# Designing a minibinder for a bacterial HTH arsR-type domain-containing protein

Target sequence: MKNPARAAALFHALADQTRLDILDELRGGECCVCELTDHLQAGQSRLSFHLKVLKDAGVIVDRRDGRWMYYSLNTDVIEELSGLVESFRLQKRSRRAASCG

Starting binder sequence: SLEELLAIGDASDAVDAAFAIAAENGGDYDLLFDVFDRLLGELSPEERRRRGERMARLFGHPDKAEEFGRMYEALPEEREEIFDEDDARYRQ

The two are predicted to dock like this:
């Protein structure tokens, strides 16, 4: 693993049910806080906290449009996470050494 | 419980009691967020800032405490903008 501290920070940002629910909602496109409160039936102060955790880790990005703040998935970081998980797959080409011989 | 904390009558005391319960329960923060969602608007801006900083430290983000404090300090202003009827005034 090239950067275990960064990988740990990314996985830590995902390690919360509310944060996973936010990410699942953002799969449909960008949302403002009001849309997330409606869709997730969750309070604004709770969502604002979790959105900041995700943003600080880089998992989501924000965009200001007038008075509204919109959030969306950071596709580069989502691909990075996918690659981290893929890196744990068993290698099919490992040698069949005589075990314990 | 949420009902017991809301019955305290002083929003600052109720939120502080919720923090104490969260610390005792080893990270079960749902009650803390429930109290925050209900009582945030009764706190002064400085009281919200202090509790936002404390929230950040409780969740393991002490290096971000000032940022979380400023976020919570501003939250009721964002609610007021949401209820602003500027869209109705732009039709002139």
């Amino acid at each position: 693993m090239k950067n275990p501290a960064r990988a740990a920070a990314l996985f830590h940002a995902l390690a919360d049910q509310t944060r996973l629910d936010i990410l699942d909602e953002l799969r449909g496109g960008e949302c403002c806080v009001c849309e997330l409160t409606d869709h997730l039936q969750a309070g604004q102060s709770r969502l604002s906290f979790h959105l900041k955790v995700l943003k600080d880790a880089g998992v989501i990005v924000d965009r200001r449009d007038g008075r509204w703040m919109y959030y969306s998935l950071n596709t580069d970081v989502i691909e990075e996470l996918s690659g981290l998980v893929e890196s744990f797959r068993l290698q099919k080409r490992s040698r069949r050494a005589a075990s314990c011989g | 419980s949420l009902e017991e904390l809301l019955a305290i009558g002083d929003a600052s005391d109720a939120v502080d009691a919720a923090f104490a319960i969260a610390a005792e329960n080893g990270g079960d923060y749902d009650l803390l967020f429930d109290v925050f969602d209900r009582l945030l608007g009764e706190l002064s801006p400085e009281e919200r800032r202090r509790r936002g900083e404390r929230m950040a430290r409780l969740f393991g983000h002490p290096d971000k405490a000032e940022e979380f404090g400023r976020m919570y300090e501003a939250l009721p202003e964002e609610r007021e903008e949401i209820f602003d009827e500027d869209d109705a005034r732009y039709r002139q």

Nothing here was measured in a laboratory: every structure and every outcome is a computed prediction.

## The rim of the interface and target F49

The first mutant combines R79Y and D86G. Binder R79, in a loop, hydrogen-bonds to target Q44, while D86 in helix 6 has no lasting contact. The mutant is predicted to bind much like the starting design, which remains the running best. The binder shifts, and Y79 lies against target V33 and Q44 and hydrogen-bonds to S48, perhaps just trading one contact for others of similar value.

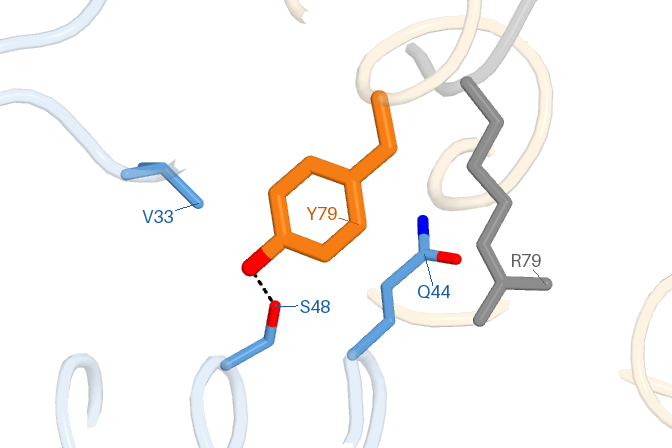
R79Y beside target V33, Q44 and S48, with the old side chain gray, the new one orange and target residues blue. The close-ups each come from a single predicted structure, whose polar contacts are dashed; the discussion ignores those that don't recur across predictions.

Next come D30L, A56I and H61F. Binder D30 in helix 3 grazes target R46, A56 in helix 4 grazes target F49, and the loop residue H61 rests on target V53. Compared with the running best, the trio is predicted to reduce affinity and is dropped. I56 now meets target F49, and F61 spreads over target H12, R19, F49 and V53. However, the binder moves, and its D37 loses a hydrogen bond to the target R46 backbone. The added hydrophobic contact may not repay that loss.

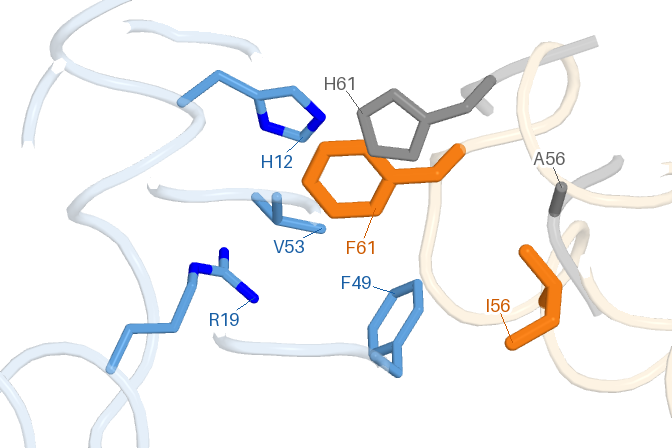
H61F and A56I with target H12, R19, F49 and V53.

F59Q and Y72F alter two aromatics that contact target F49. Binder F59 sits in helix 4, and Y72 in helix 5 also leans on target S45 and hydrogen-bonds to its backbone. Adding the pair is expected to make binding tighter, so this becomes the running best. Both new residues still touch target F49. The tyrosine's hydrogen bond is gone, as is a salt bridge from binder D37 to target R46, but binder F33 and D37 settle against target S45. This repositioning may explain the gain, which cannot be assigned to either mutation alone.

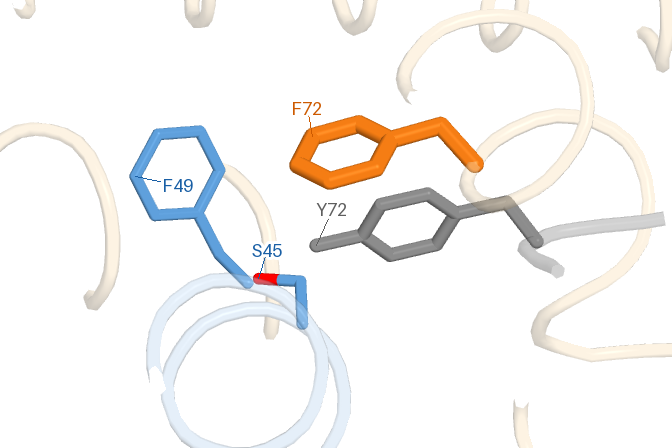
Y72F next to target S45 and F49.

## Target R46 and the binder's loops

D30N and D34G change two helix 3 aspartates that form salt bridges with target R46 in the running best; D30 also makes a backbone hydrogen bond with it. Predicted binding deteriorates sharply, and the pair is discarded. No reliable complex emerges. The likely cause is that the arginine loses two negative partners at once, though glycine may also loosen the helix.

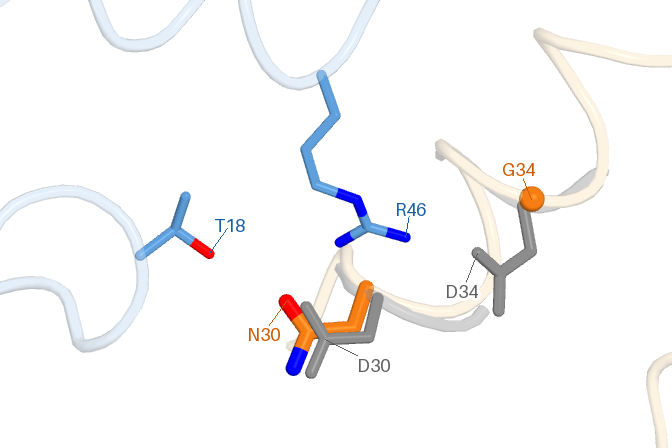
D30N and D34G near target T18 and R46, with the mutant laid onto the earlier design's pose.

I82V and Y90N lie toward the binder's C-terminus. I82, in a loop, has no persistent contact, and Y90 in helix 6 only brushes target G66. This mutant is predicted to bind more loosely than the running best and is set aside. V82 reaches target V33 and C34, while N90 makes no stable contact. These changes do not explain the decline.

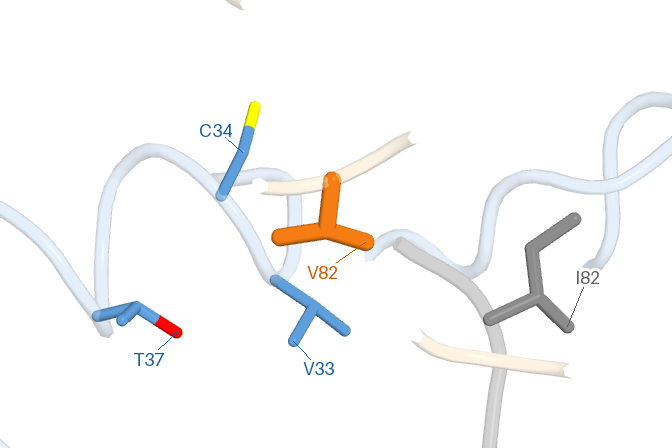
I82V near target V33, C34 and T37, with the old binder laid onto the new pose.

The next mutant carries H61Y, A74G and F83Q. Of the three old residues, only H61 consistently touches the target, at V53. Compared with the running best, the set is predicted to enhance affinity, and all three mutations are carried forward. Y61 spans target H12 and V53, while G74 and Q83 stay clear. Binder D37 also gains contact with target Q44, and binder E85 with target W68. The larger ring with its polar tip plausibly suits this partly polar patch, although its effect is not isolated.

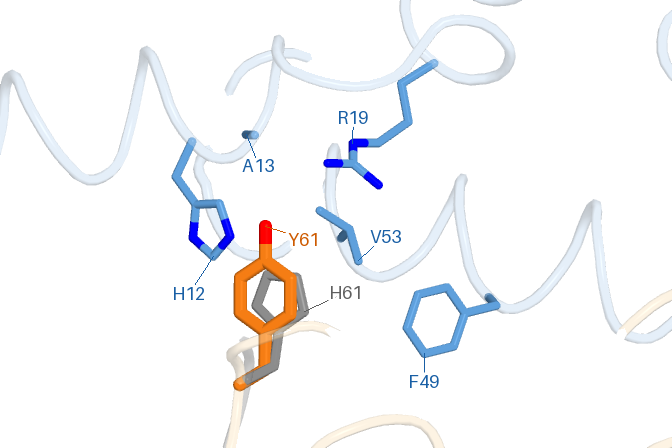
H61Y among target H12, A13, R19, F49 and V53.

Q59L is combined with E81I and D84S. Binder Q59 rests on target F49; in a loop, E81 forms a salt bridge with target R64 and D84 skims target R67. Adding these mutations is expected to make binding weaker, so they are not kept. L59 still touches target F49 and S84 meets target W68, but the salt bridge disappears and binder D37 leaves target Q44. Position 59 may prefer a polar side chain even beside an aromatic ring.

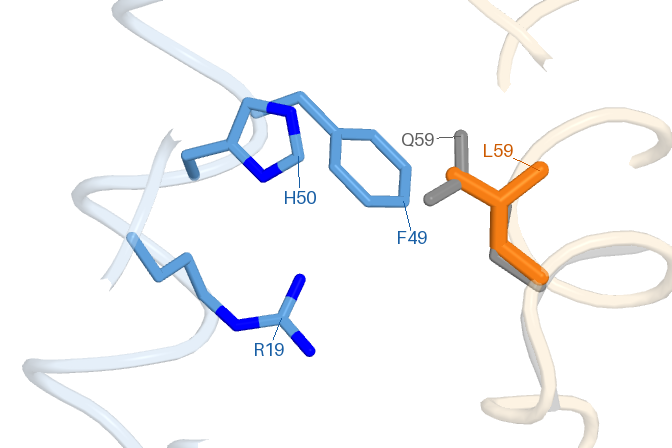
Q59L with target R19, F49 and H50.

E81N and A88Y replace the glutamate paired with target R64 and a helix 6 alanine at the fringe of target R67. Relative to the running best, predicted binding is essentially unchanged, and the running best stays. N81 has no lasting contact, while Y88 lies on target W68. Binder D37 and L40 lose touch with target Q44. Either the salt bridge matters little or the new aromatic contact offsets the losses.

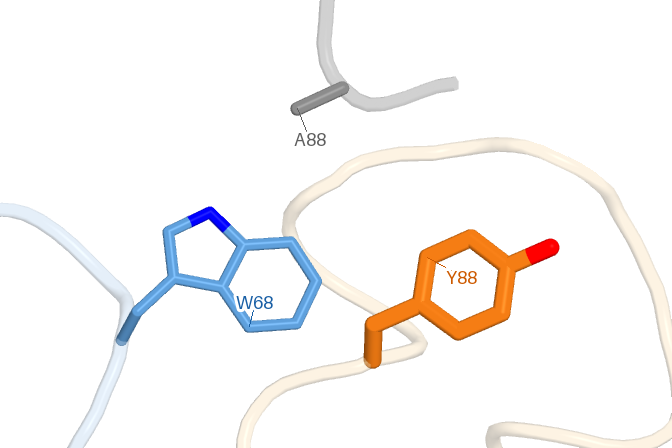
A88Y beside target W68, with the old binder laid onto the new pose.

## Helix 3 and the surface around target H12 and F49

F36R and E81K introduce two positive charges. Binder F36 in helix 3 sits against target S45, and E81 pairs with target R64. The mutant is predicted to bind far more loosely and is dropped. Its placement on the target is uncertain. Since the previous mutant tolerated losing the salt bridge, likelier causes are the missing phenyl ring or repulsion from target R46 and R64.

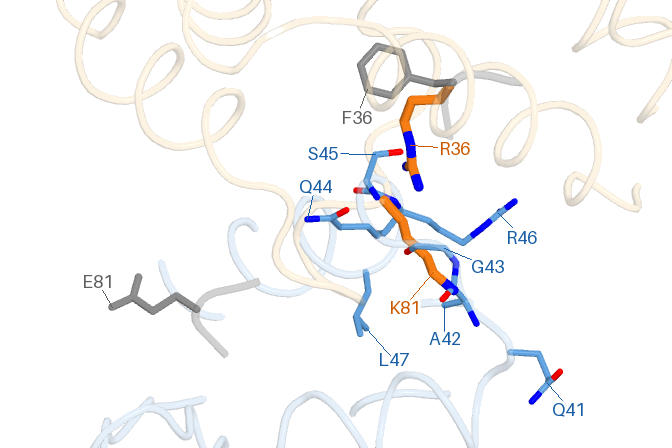
F36R and E81K with target residues Q41 through L47, the mutant laid onto the earlier design's pose.

G60R and M71L follow. Binder G60, in a loop, hardly reaches target H12, while M71 in helix 5 contacts target S48, F49 and K52. Compared with the running best, the pair is predicted to enhance affinity and becomes the new running best. R60 lies against target H12, which also gains a backbone hydrogen bond with binder Q59. L71 keeps target S48 and K52 but leaves F49. Fuller engagement of the histidine is a plausible reason, though leucine may contribute too.

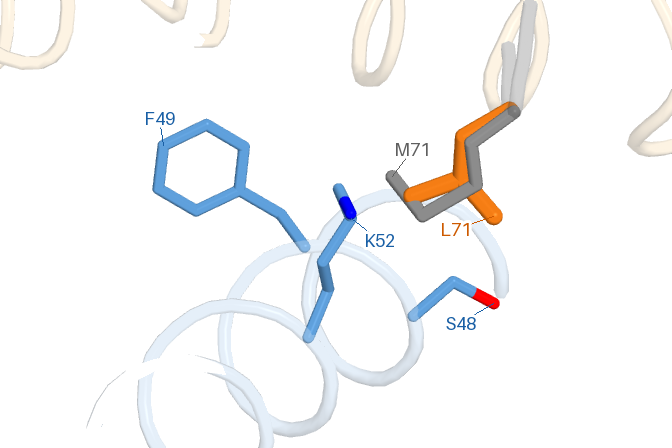
M71L with target S48, F49 and K52.

The next mutant has F33M, D37E and D87M. In helix 3, F33 covers target S45, R46, F49 and H50. D37 nestles against target G43 to S45, hydrogen-bonding to the backbone of Q44, S45 and R46 and to the S45 side chain. D87 has no regular contact. Adding the trio is expected to make binding much weaker, and it is rejected. The binder shifts: M33 loses target H50, E37 merely touches target S45, and M87 meets target C34. Backbone NH groups at the start of a helix welcome a well-placed carboxylate, and glutamate's extra carbon probably spoils that geometry.

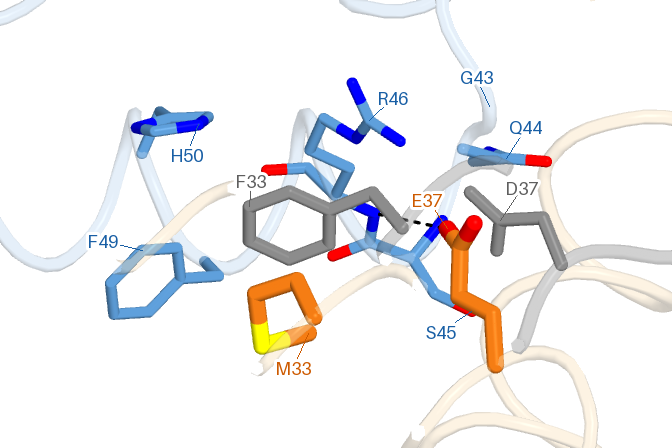
D37E and F33M with target G43, Q44, S45, R46, F49 and H50.

M55D, Q59I and Y61H change helix 4 and the following loop. Binder M55 and Q59 flank target F49, Q59 and Y61 hydrogen-bond with target H12, and Y61 also covers target V53. Relative to the running best, predicted binding deteriorates severely, so none is kept. The complex cannot be modelled with confidence. A charge beside the target's phenyl ring is probably costly, and the other two mutations may weaken the hold on target H12.

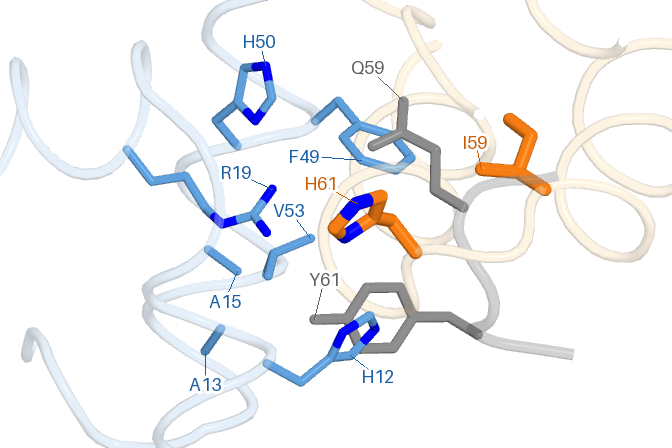
Y61H and Q59I near target H12, R19, F49, H50 and V53, with the mutant laid onto the earlier design's pose.

F33E is paired with I82Q. Binder F33 lies across target S45, R46, F49 and H50, whereas I82 just grazes target W68. The mutant is predicted to bind far more loosely and is discarded. No dependable binding arrangement is found. Glutamate might seem a partner for target R46, but this position probably needs a broad nonpolar surface more than another charge.

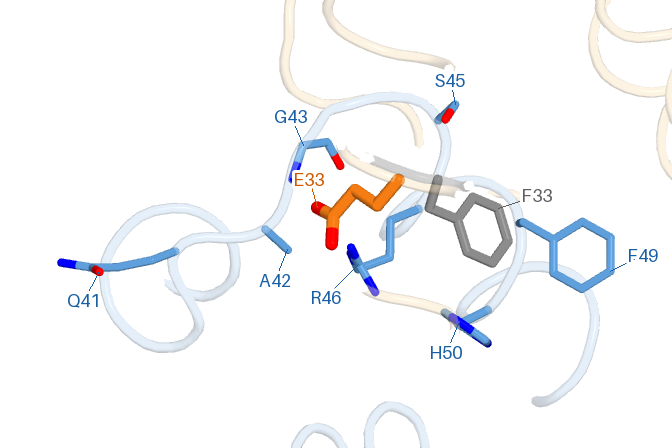
F33E near target S45, R46, F49 and H50, with the mutant laid onto the earlier design's pose.

## Target Q44 to R46 and the helices around them

M55W, L75N and Y90K come next. Binder M55 touches target F49, L75 in helix 5 rests on target Q44 and S45 with a backbone hydrogen bond to Q44, and Y90 has no stable contact. Compared with the running best, the set is predicted to reduce affinity greatly and is dropped. With no trustworthy pose, the cause is unclear: tryptophan may crowd the core, or asparagine may fail to replace leucine's nonpolar surface.

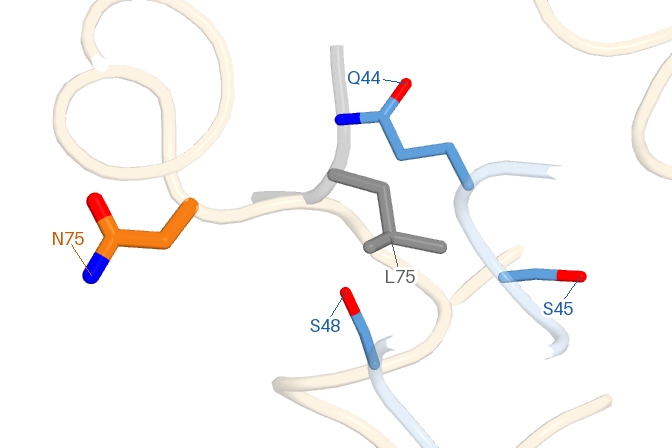
L75N near target Q44, S45 and S48, with the mutant laid onto the earlier design's pose.

D30S and F72L replace an aspartate salt-bridged to target R46 and a ring lying on target S45 and F49. Adding them is expected to make binding far weaker, so the running best stands. The mutant has no convincing position on the target. Every replacement of D30 so far has accompanied a predicted loss, suggesting that its charge matters, but the smaller leucine could also leave a gap.

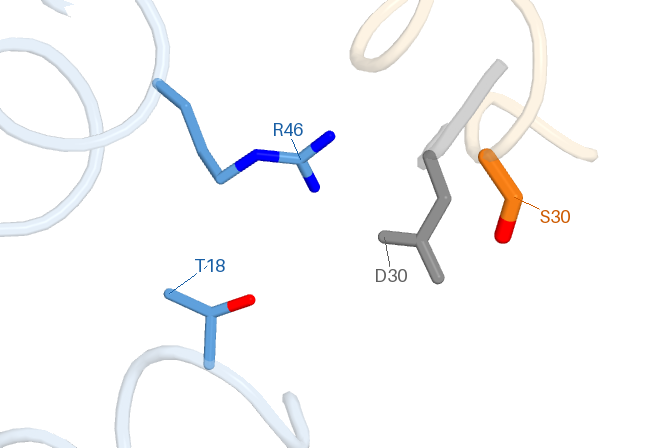
D30S near target T18 and R46, with the mutant laid onto the earlier design's pose.

D37E returns, now with E81M. Binder D37 holds the target backbone from Q44 to R46, while E81 only brushes target W68 in this running best. Predicted binding deteriorates steeply, and the pair is rejected. The binder's placement is again unresolved. Two large losses now share D37E, which supports the idea that aspartate's length matters as well as its charge.

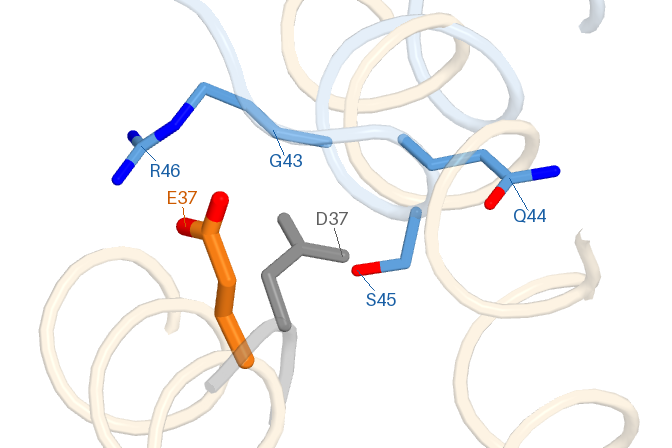
D37E with target G43, Q44, S45 and R46, the mutant laid onto the earlier design's pose.

L40Y and K64Y introduce two tyrosines. Binder L40 in helix 3 leans on target Q44, and the loop residue K64 skims target D56. This mutant is predicted to bind much more loosely and is not kept. Both tyrosines make only glancing contact, and backbone hydrogen bonds vanish between binder D37, Q59 and L75 and target R46, H12 and Q44, respectively. The bulky rings may disturb how the binder sits.

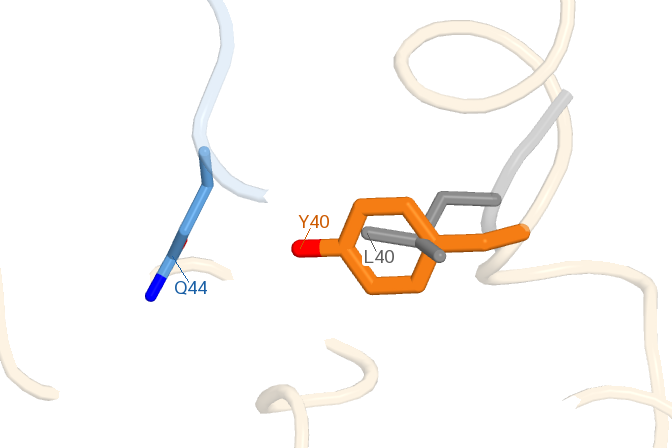
L40Y beside target Q44.

L40A and E73A shorten the leucine on target Q44 and a helix 5 glutamate with no consistent contact. Compared with the running best, the pair is predicted to reduce affinity and is set aside. Neither alanine engages the target. Binder R79 picks up target Q44, but binder D37 loses its hold on that residue and F72 leaves target S45. Taken with the tyrosine mutant, this suggests that leucine's intermediate size helps support the neighboring contacts.

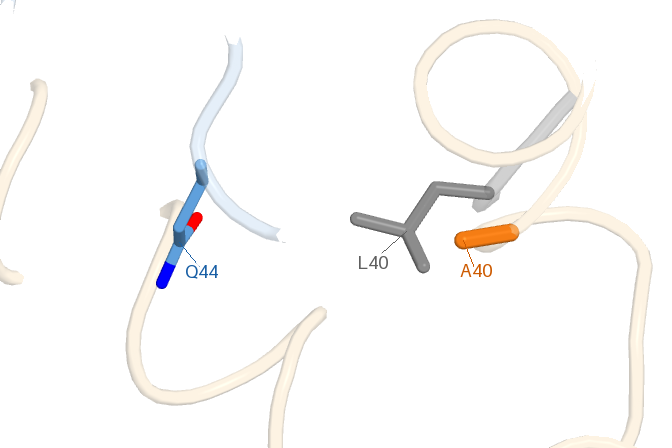
L40A beside target Q44.

F36L and L75H alter two binder residues that touch target S45; L75 also contacts target Q44. Adding them is expected to make binding much weaker, and they are discarded. The binder shifts, L36 scarcely reaches target S45, and H75 has no steady contact. Binder D37 gains a salt bridge to target R46 but lets go of target Q44. The original nonpolar side chains probably enclose this stretch of the target more snugly.

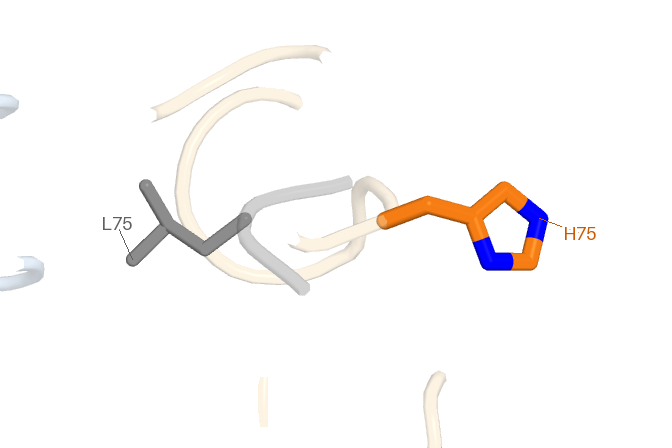
L75H, with the old binder laid onto the new pose and no target residue close enough to be drawn.

## What this target wants from a binder

The best design overall carries F59Q, G60R, H61Y, M71L, Y72F, A74G and F83Q. It is predicted to bind far better than the starting design, with a confidently modelled interface.

Final binder sequence: SLEELLAIGDASDAVDAAFAIAAENGGDYDLLFDVFDRLLGELSPEERRRRGERMARLQRYPDKAEEFGRLFEGLPEEREEIQDEDDARYRQ

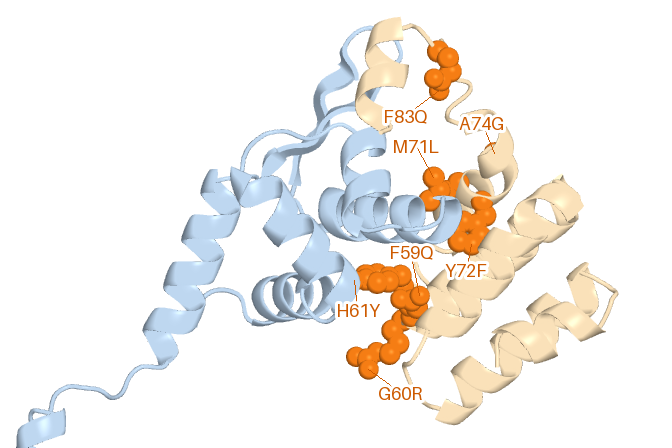
The final complex, with the target pale blue, the binder pale orange and side chains that differ from the start shown as orange spheres.

The predictions favor an acidic helix 3, with binder D30 and D34 pairing with target R46 and a short aspartate at 37 holding the target backbone from Q44 to R46. Around that polar anchor, they favor nonpolar side chains of a particular size: phenylalanine at binder positions 33, 36 and 72, and leucine at 40 and 75.

Binder M55, F68 and L71 extend the contact over target F49, K52 and V53, and binder E67 pairs with target K52, although positions 67 and 68 were never varied. Near target H12, the favored binder combination is Q59, R60 and Y61, which offers both hydrogen bonding and surface contact.

The predictions argue against neutralizing the helix 3 aspartates, lengthening D37, putting charges into the nonpolar positions or resizing L40. Extra contacts from the binder's C-terminal region to target V33, C34 or W68 bring no consistent benefit. Because every mutant combines several mutations, these preferences are inferences, best supported where different mutants at one position agree.